Biochemist: The residue that stands out at this site is an arginine on a strand, because binder side chains from both helices converge on it. The target is an archaeal mannose-6-phosphate isomerase, possibly just one domain of it, and the binder is a 71-residue minibinder.
Target sequence: MIAKVNVEGEVRKLDKPWSPVDLAKVNNQVIRLARLEGEFHWHKHTDEDELFYVFKGEIVIQLRDQPNIRLKEGEMAVIPKNVEHCPKSIKTSYVLLFEPFVLKTKGD
Starting binder sequence: GRRAELRRERRAYRRRRGILRAEIAELRAEIADPGVSGSEREFLRANLRIVEDQLEEAEDQIARLTALLAQ

The two are predicted to dock like this:
């Protein structure tokens, strides 16, 4: 059965920051929703690209060897595999992540 | 050896310092643009604080490594 997902409704169910939940699978990839508060840790994903799309709020993806990626509501960026990054929320934010199912949130 | 590793690490932080300085200059120019809204200016200032903190950390690391290399 094809299931519909209401992203706004899923935002209301989130209770922990930095704890993505699976919303929908597309082949071997998944769309995840996460609440972002404060600063995560520096990490990378050796074999996986990761898309960030800001559904609500404002974030910055901190990078070491290039300028930070500033994302406001409605903006997206793909962090390529093997790029060390540290997401930080400027205010409580909700992001959609599109990434391979096997990607480990905390990094490799 | 150890000295070569320390020099390599210091070069990386010096490169990062250059990137951060350029980003700060860009953010300051954007903040000074009278065409930006108040909310956009707030977003830019929040980012400026983040980059300024990153620059301070990079400068601290360069100083630490320079002192180690002077021994």
């Amino acid at each position: 059965m094809i299931a519909k997902v209401n992203v706004e409704g899923e935002v209301r169910k989130l209770d922990k920051p930095w704890s993505p939940v699976d919303l929908a699978k597309v082949n071997n990839q998944v769309i995840r929703l996460a609440r972002l508060e404060g600063e995560f840790h520096w990490h990378k994903h050796t074999d996986e690209d990761e898309l960030f799309y800001v559904f609500k709020g404002e974030i910055v993806i901190q990078l070491r060897d290039q300028p930070n990626i500033r994302l406001k509501e409605g903006e997206m960026a793909v962090i390529p595999k093997n790029v060390e990054h540290c997401p930080k929320s400027i205010k409580t934010s909700y992001v959609l992540l599109f990434e391979p199912f096997v990607l480990k949130t905390k990094g490799d | 050896g150890r000295r070569a590793e320390l020099r390599r690490e210091r070069r990386a932080y010096r490169r990062r310092r250059g990137i951060l300085r350029a980003e700060i200059a860009e953010l300051r120019a954007e903040i000074a643009d009278p065409g930006v809204s108040g909310s956009e200016r707030e977003f830019l200032r929040a980012n400026l604080r983040i980059v300024e903190d990153q620059l301070e950390e990079a400068e601290d690391q360069i100083a630490r490594l320079t002192a180690l290399l002077a021994q």

Structural biologist: That arginine is the target's Arg70. Everything I say about structure or binding comes from computed models of the complex and the confidence placed in their interfaces, not from measurement. In the starting model, binder helix 1 lies along the target loop from Leu63 to Asn68, while helix 2 covers the strands. Both reach Arg70.

Biochemist: Start with E40D plus R45E, both on helix 2. Glu40 forms a salt bridge with target Lys72, and Arg45 has no steady contact. Estimate whether the pair improves, impairs, or maintains binding.

Structural biologist: Likely improves, by a plain margin in the predictions. Asp40 keeps the salt bridge to Lys72, and Glu45 still touches nothing steadily. The contacts don't explain the gain, and the two substitutions can't be separated. Both go into the reference.

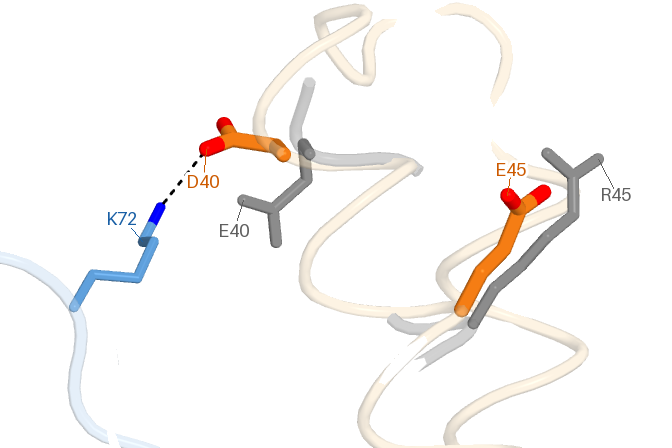
E40D and R45E beside target Lys72, with the old side chains in gray, the new ones in orange and the target in blue. Here and below, any dashes link polar atoms that lie close in one sampled model; the text counts only contacts that most of the models share.

Biochemist: Consider R16Y on helix 1. The Arg16 side chain hydrogen-bonds to the backbone of target Leu63 and Arg64. Does the substitution raise, lower, or preserve binding to the target?

Structural biologist: It lowers it, with a large predicted drop. The model no longer places the binder reliably, so there are no new contacts to read. Tyrosine lacks arginine's charge and probably can't replace those hydrogen bonds here. The reference keeps Arg16.

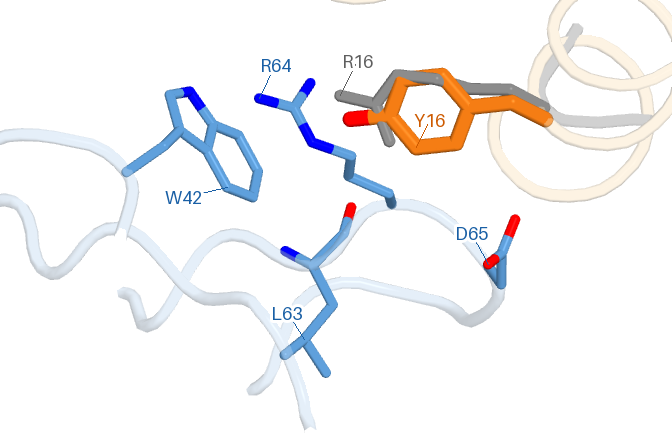
R16Y laid onto the earlier design's pose, near target Trp42, Leu63, Arg64 and Asp65.

Biochemist: I'm tempted to drop F43Y with D60E from the panel. Phe43, on helix 2, packs against target Glu58, Arg70, Leu71, Lys72 and Ile90; Asp60 has no steady contact. Would that mean missing a better binder?

Structural biologist: No, drop it; predicted binding declines sharply. The variant has no dependable pose. Tyrosine adds a polar hydroxyl to a ring that is in close contact on many sides, which may be the problem, though D60E came along with it. The reference is unchanged.

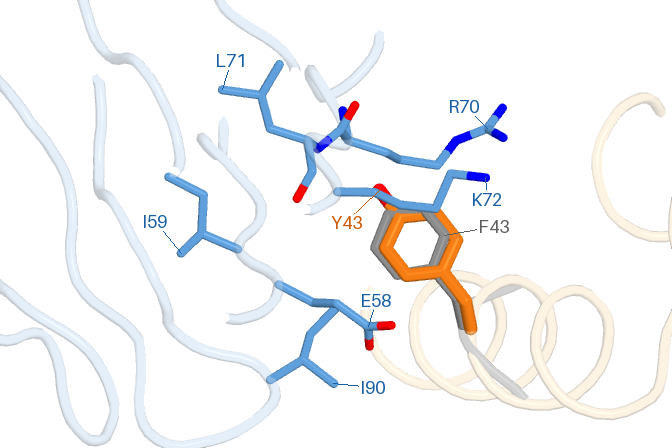
F43Y laid onto the earlier design's pose, near target Glu58, Ile59, Arg70, Leu71, Lys72 and Ile90.

Biochemist: Now Y13E together with R16Y, both on helix 1. Tyr13 has no steady contact, and Arg16 still holds the backbone of Leu63 and Arg64. Estimate the effect on binding.

Structural biologist: Likely improves, and by a large predicted margin. Glu13 forms a salt bridge with target Arg64, and Tyr16 packs against the same residue. On helix 2, Ile50 now also reaches Val60, and Gln54 packs on Gln62. Since R16Y alone fares far worse, the tyrosine seems to need its new neighbour, plausibly because Glu13 supplies a charge partner for Arg64. Y13E alone is untested. Both substitutions join the reference.

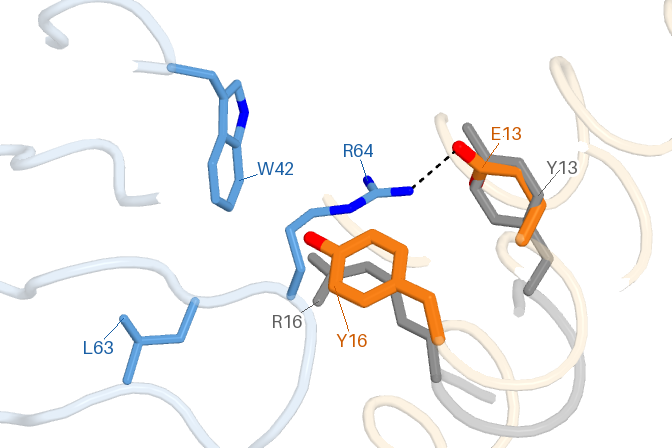
Y13E and R16Y near target Trp42, Leu63 and Arg64.

Biochemist: Consider F43Y with N47Y on helix 2. Phe43 has the same broad contacts as before, and Asn47 packs on Arg70. Does the pair raise, lower, or preserve binding?

Structural biologist: It lowers it, again by a large predicted amount, and no trustworthy placement emerges. A second bulky, partly polar ring may be hard to fit beside the first, but the pair doesn't show which change does the harm. Phe43 and Asn47 stay.

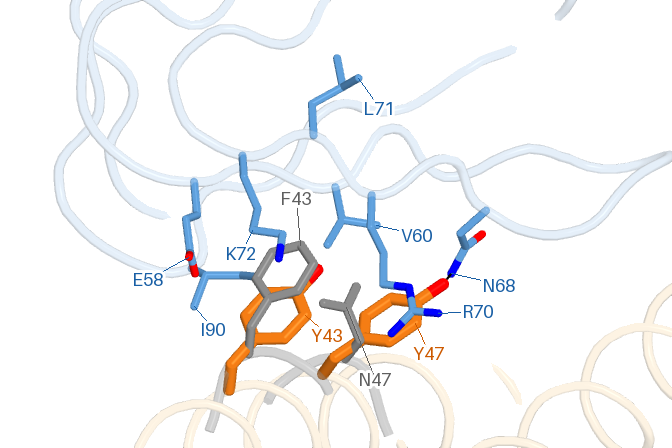
F43Y and N47Y near target Glu58, Val60, Asn68, Arg70, Leu71, Lys72 and Ile90.

Biochemist: I'm tempted to drop I19V. Ile19, on helix 1, packs against target Asp65, Gln66 and Pro67 in the loop. Would I miss a better binder?

Structural biologist: No, drop it; predicted binding falls far. Val19 still meets Gln66 and Pro67 but loses Asp65. Valine is smaller by one carbon, so it probably fills this spot less well. That is a small loss for so large a drop, so the contacts may not tell the whole story. Ile19 stays.

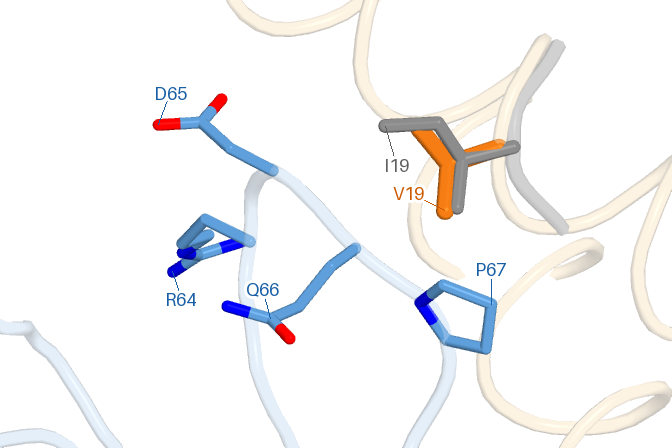
I19V near target Arg64, Asp65, Gln66 and Pro67.

Biochemist: Next, E23F on helix 1 with Q54L on helix 2. Glu23 packs on Pro67 and Asn68 and hydrogen-bonds to the Asn68 backbone. Gln54 hydrogen-bonds to Gln62 and Asn68. Improve, impair, or maintain?

Structural biologist: Likely impairs, severely, according to the predictions. The model gives no pose worth interpreting. Both replacements are nonpolar and can't make the side-chain hydrogen bonds they displace, which fits the result without dividing the blame. The reference keeps Glu23 and Gln54.

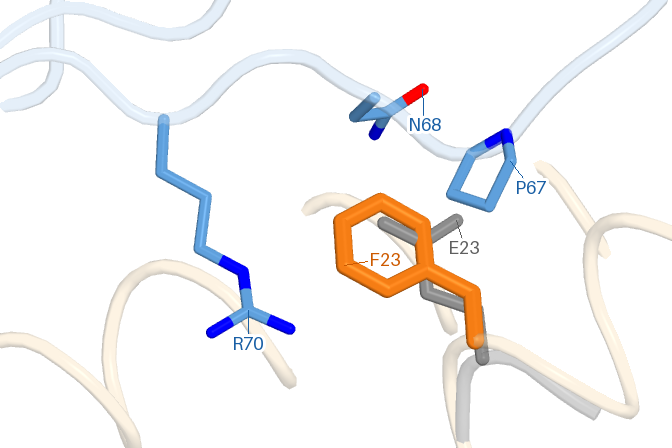
E23F laid onto the earlier design's pose, near target Pro67, Asn68 and Arg70.

Biochemist: Consider E13K with E30D, both on helix 1. Glu13 pairs with target Arg64, and Glu30 pairs with Arg70. Does binding rise, fall, or hold?

Structural biologist: It falls, with a large predicted loss and an unreliable pose. Lys13 would put a positive charge near positive Arg64, which is probably unfavourable. Asp30 keeps its charge but is shorter, and its share of the loss is unknown. Both glutamates remain.

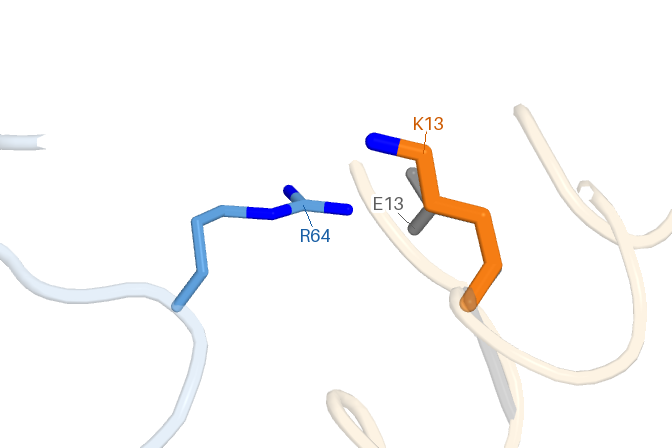
E13K laid onto the earlier design's pose, near target Arg64.

Biochemist: I'm tempted to drop R15Y with D40E. Arg15, on helix 1, forms a salt bridge with target Asp65, and Asp40, on helix 2, has one with Lys72. Would that cost us a better binder?

Structural biologist: No, drop it; binding is predicted to decline greatly. The binder sits differently on the target: Tyr15 packs on Ile90, and Glu40 has no steady contact. Tyrosine can't replace arginine's charge opposite Asp65, which may contribute. Glu40 did reach Lys72 in the starting model, so its lost contact may simply follow from the shifted pose. Arg15 and Asp40 stay.

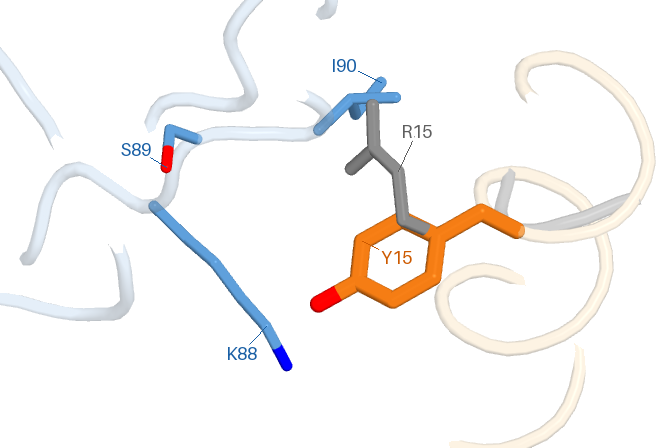
R15Y with the old binder laid onto the new pose, near target Lys88, Ser89 and Ile90.

Biochemist: Now L27D on helix 1 with Q54L on helix 2. Leu27 packs on Arg70, while Gln54 has its hydrogen bonds to Gln62 and Asn68. Estimate the effect.

Structural biologist: Likely impairs, with another large predicted drop and no settled pose. An acid near Arg70 might sound attractive, but Asp27 gives up leucine's nonpolar bulk. Q54L also removes a hydrogen-bonding group, so neither change can be blamed alone. The reference stands.

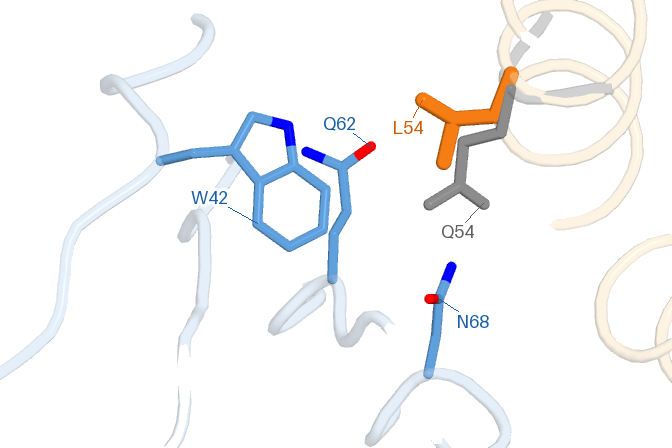
Q54L laid onto the earlier design's pose, near target Trp42, Gln62 and Asn68.

Biochemist: Consider E30R by itself. Glu30, on helix 1, forms the salt bridge with Arg70. Does reversing its charge raise, lower, or preserve binding?

Structural biologist: It lowers it, by a wide predicted margin. The binder shifts to another pose, where the Arg30 side chain hydrogen-bonds to the backbone of target Arg64. Like charges at positions 30 and 70 would repel, a likely reason the original arrangement is lost. Glu30 stays.

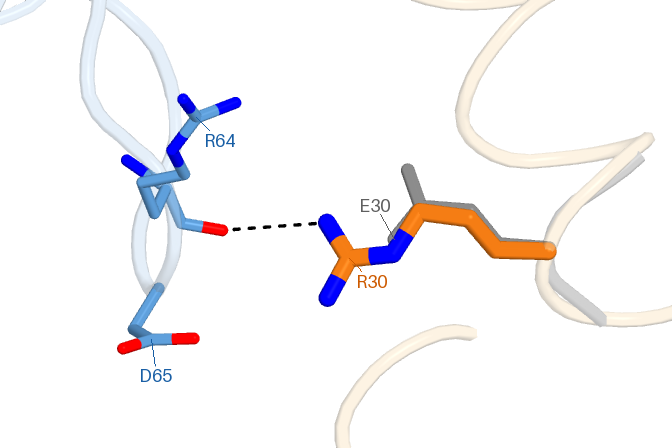
E30R with the old binder laid onto the new pose, near target Arg64 and Asp65.

Biochemist: I'm tempted to drop E26K with L44D. Glu26 on helix 1 and Leu44 on helix 2 each make only marginal contact with Arg70. Would I be missing a better binder?

Structural biologist: No, drop it; predicted binding is far weaker, and the model can't place the variant with confidence. Contacts this slight don't account for such a loss, and the pair leaves open which substitution matters. Neither is carried forward.

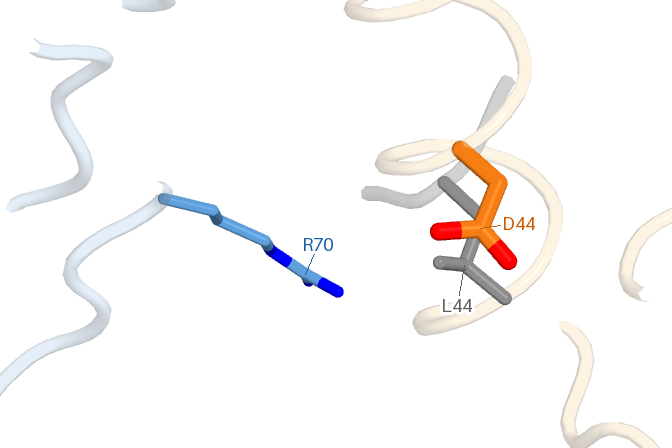
L44D near target Arg70.

Biochemist: Take N47V on helix 2. Asn47 packs on Arg70. Improve, impair, or maintain?

Structural biologist: Likely improves, by a plain predicted margin. Val47 packs on Val60 as well as Arg70. Elsewhere, the Glu23 side chain gains a hydrogen bond to the Asn68 side chain, while Phe43 loses its contact with Leu71. A nonpolar side chain probably suits the spot beside Val60 better than asparagine's polar one. Val47 enters the reference.

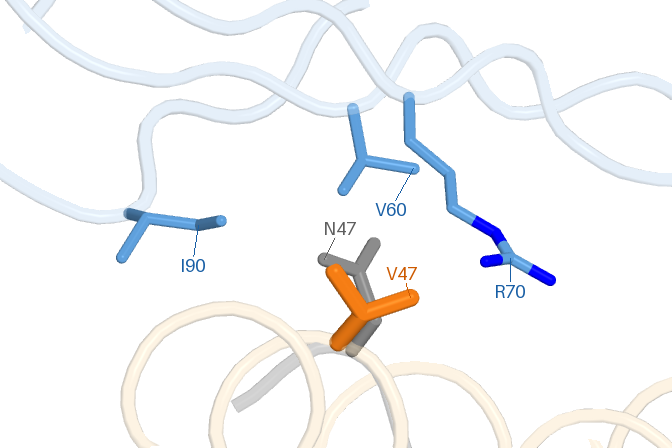
N47V near target Val60, Arg70 and Ile90.

Biochemist: Consider E13W on helix 1, where Glu13 holds its salt bridge with Arg64. Does it raise, lower, or preserve binding?

Structural biologist: It lowers it, and the predicted loss is large. Trp13 finds no steady partner on the target. It is uncharged, so it can't replace the salt bridge, the likeliest reason for the drop. Glu13 stays.

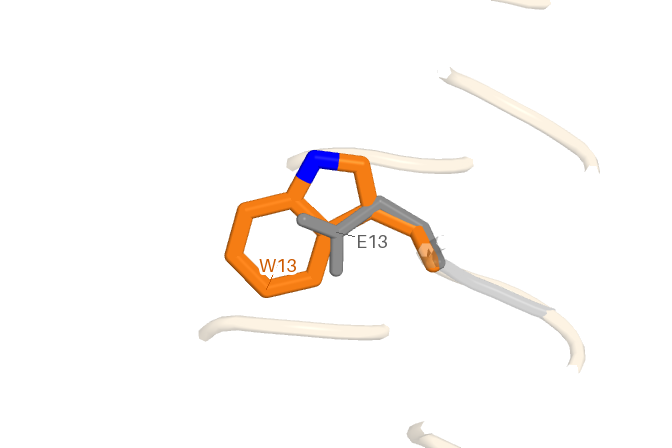
E13W with the old binder laid onto the new pose; no target residue lies close enough to be drawn.

Biochemist: I'm tempted to drop F43H with V51F, both on helix 2. Phe43 packs on Glu58, Arg70, Lys72 and Ile90, and Val51 only grazes Asn68. Would that lose a better binder?

Structural biologist: No, drop it; binding is predicted to decline steeply, with no reliable pose. Histidine is aromatic but smaller and more polar than phenylalanine, so it may suit these contacts poorly. V51F could also contribute. Phe43 and Val51 remain.

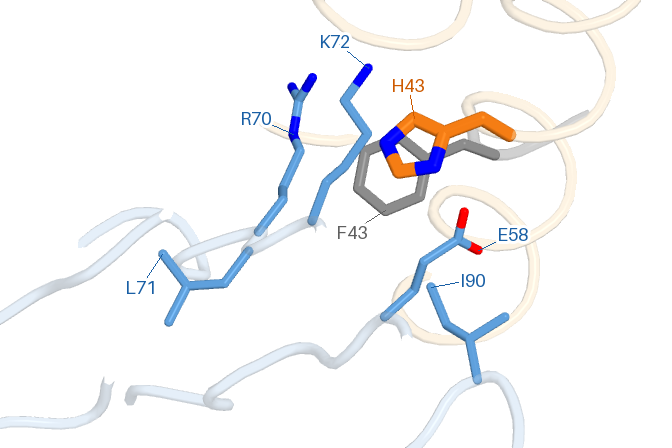
F43H laid onto the earlier design's pose, near target Glu58, Arg70, Leu71, Lys72 and Ile90.

Biochemist: And F43Y with V47M? Phe43 has those same four contacts, and Val47 packs on Val60 and Arg70. Estimate the effect.

Structural biologist: Likely impairs, strongly, and the predicted placement can't be trusted. The added hydroxyl at position 43 is again a plausible cause, but methionine's longer, more flexible side chain changes the neighbouring spot too. The reference is unchanged.

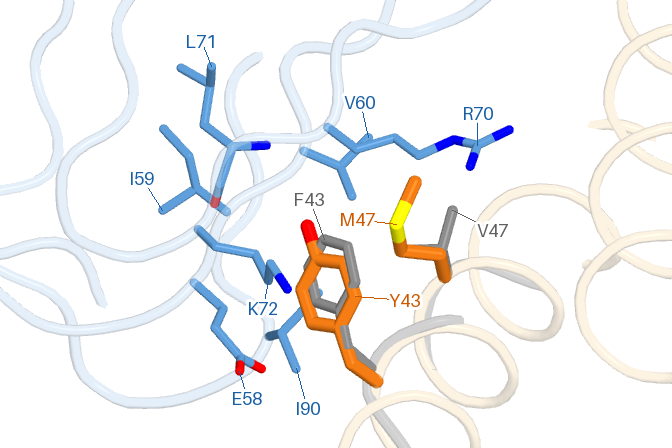
F43Y and V47M laid onto the earlier design's pose, near target Glu58, Ile59, Val60, Arg70, Leu71, Lys72 and Ile90.

Biochemist: Which design comes out on top, then?

Structural biologist: The one carrying Y13E, R16Y, E40D, R45E and N47V, predicted to bind far better than the start.
Final binder sequence: GRRAELRRERRAERRYRGILRAEIAELRAEIADPGVSGSDREFLEAVLRIVEDQLEEAEDQIARLTALLAQ

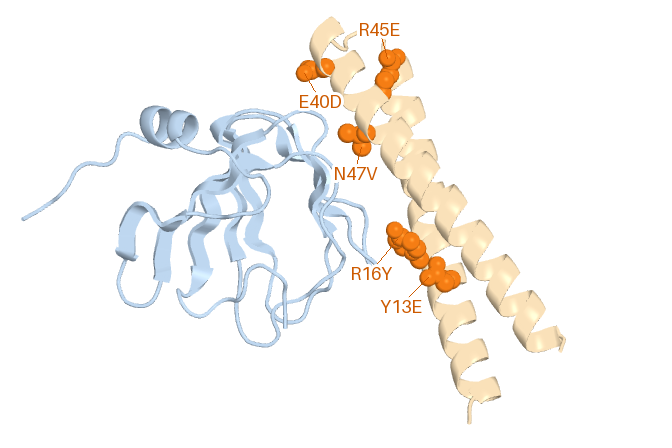
The whole final complex, with the target in pale blue, the binder in pale orange and the side chains that differ from the start as orange spheres.

Biochemist: What does this target want from a binder?

Structural biologist: The predictions favor acids facing its basic residues: Glu13 for Arg64, Glu30 for Arg70 and Asp40 for Lys72. Position 13 loses badly as tryptophan, and also as lysine, though that came with E30D. Arginine at 30 fails by itself. Tyr16 is favored only alongside Glu13.

Against the loop, keep Ile19, since even valine is predicted to cost a lot. Glu23 and Gln54 should probably stay able to hydrogen-bond around Asn68, although their nonpolar replacements were only tried in pairs.

Over the strands, the favored side chains are nonpolar: Phe43 across Glu58, Arg70, Lys72 and Ile90, and Val47 against Val60 and Arg70, with Leu27, Ala46 and Ile50 adding to the packing. Every tyrosine or histidine variant at 43 does far worse, but always with a second substitution, so that warning is strong rather than proven. Above all, avoid placing positive charge against Arg64 or Arg70, and avoid trading a well-packed nonpolar side chain for a polar one.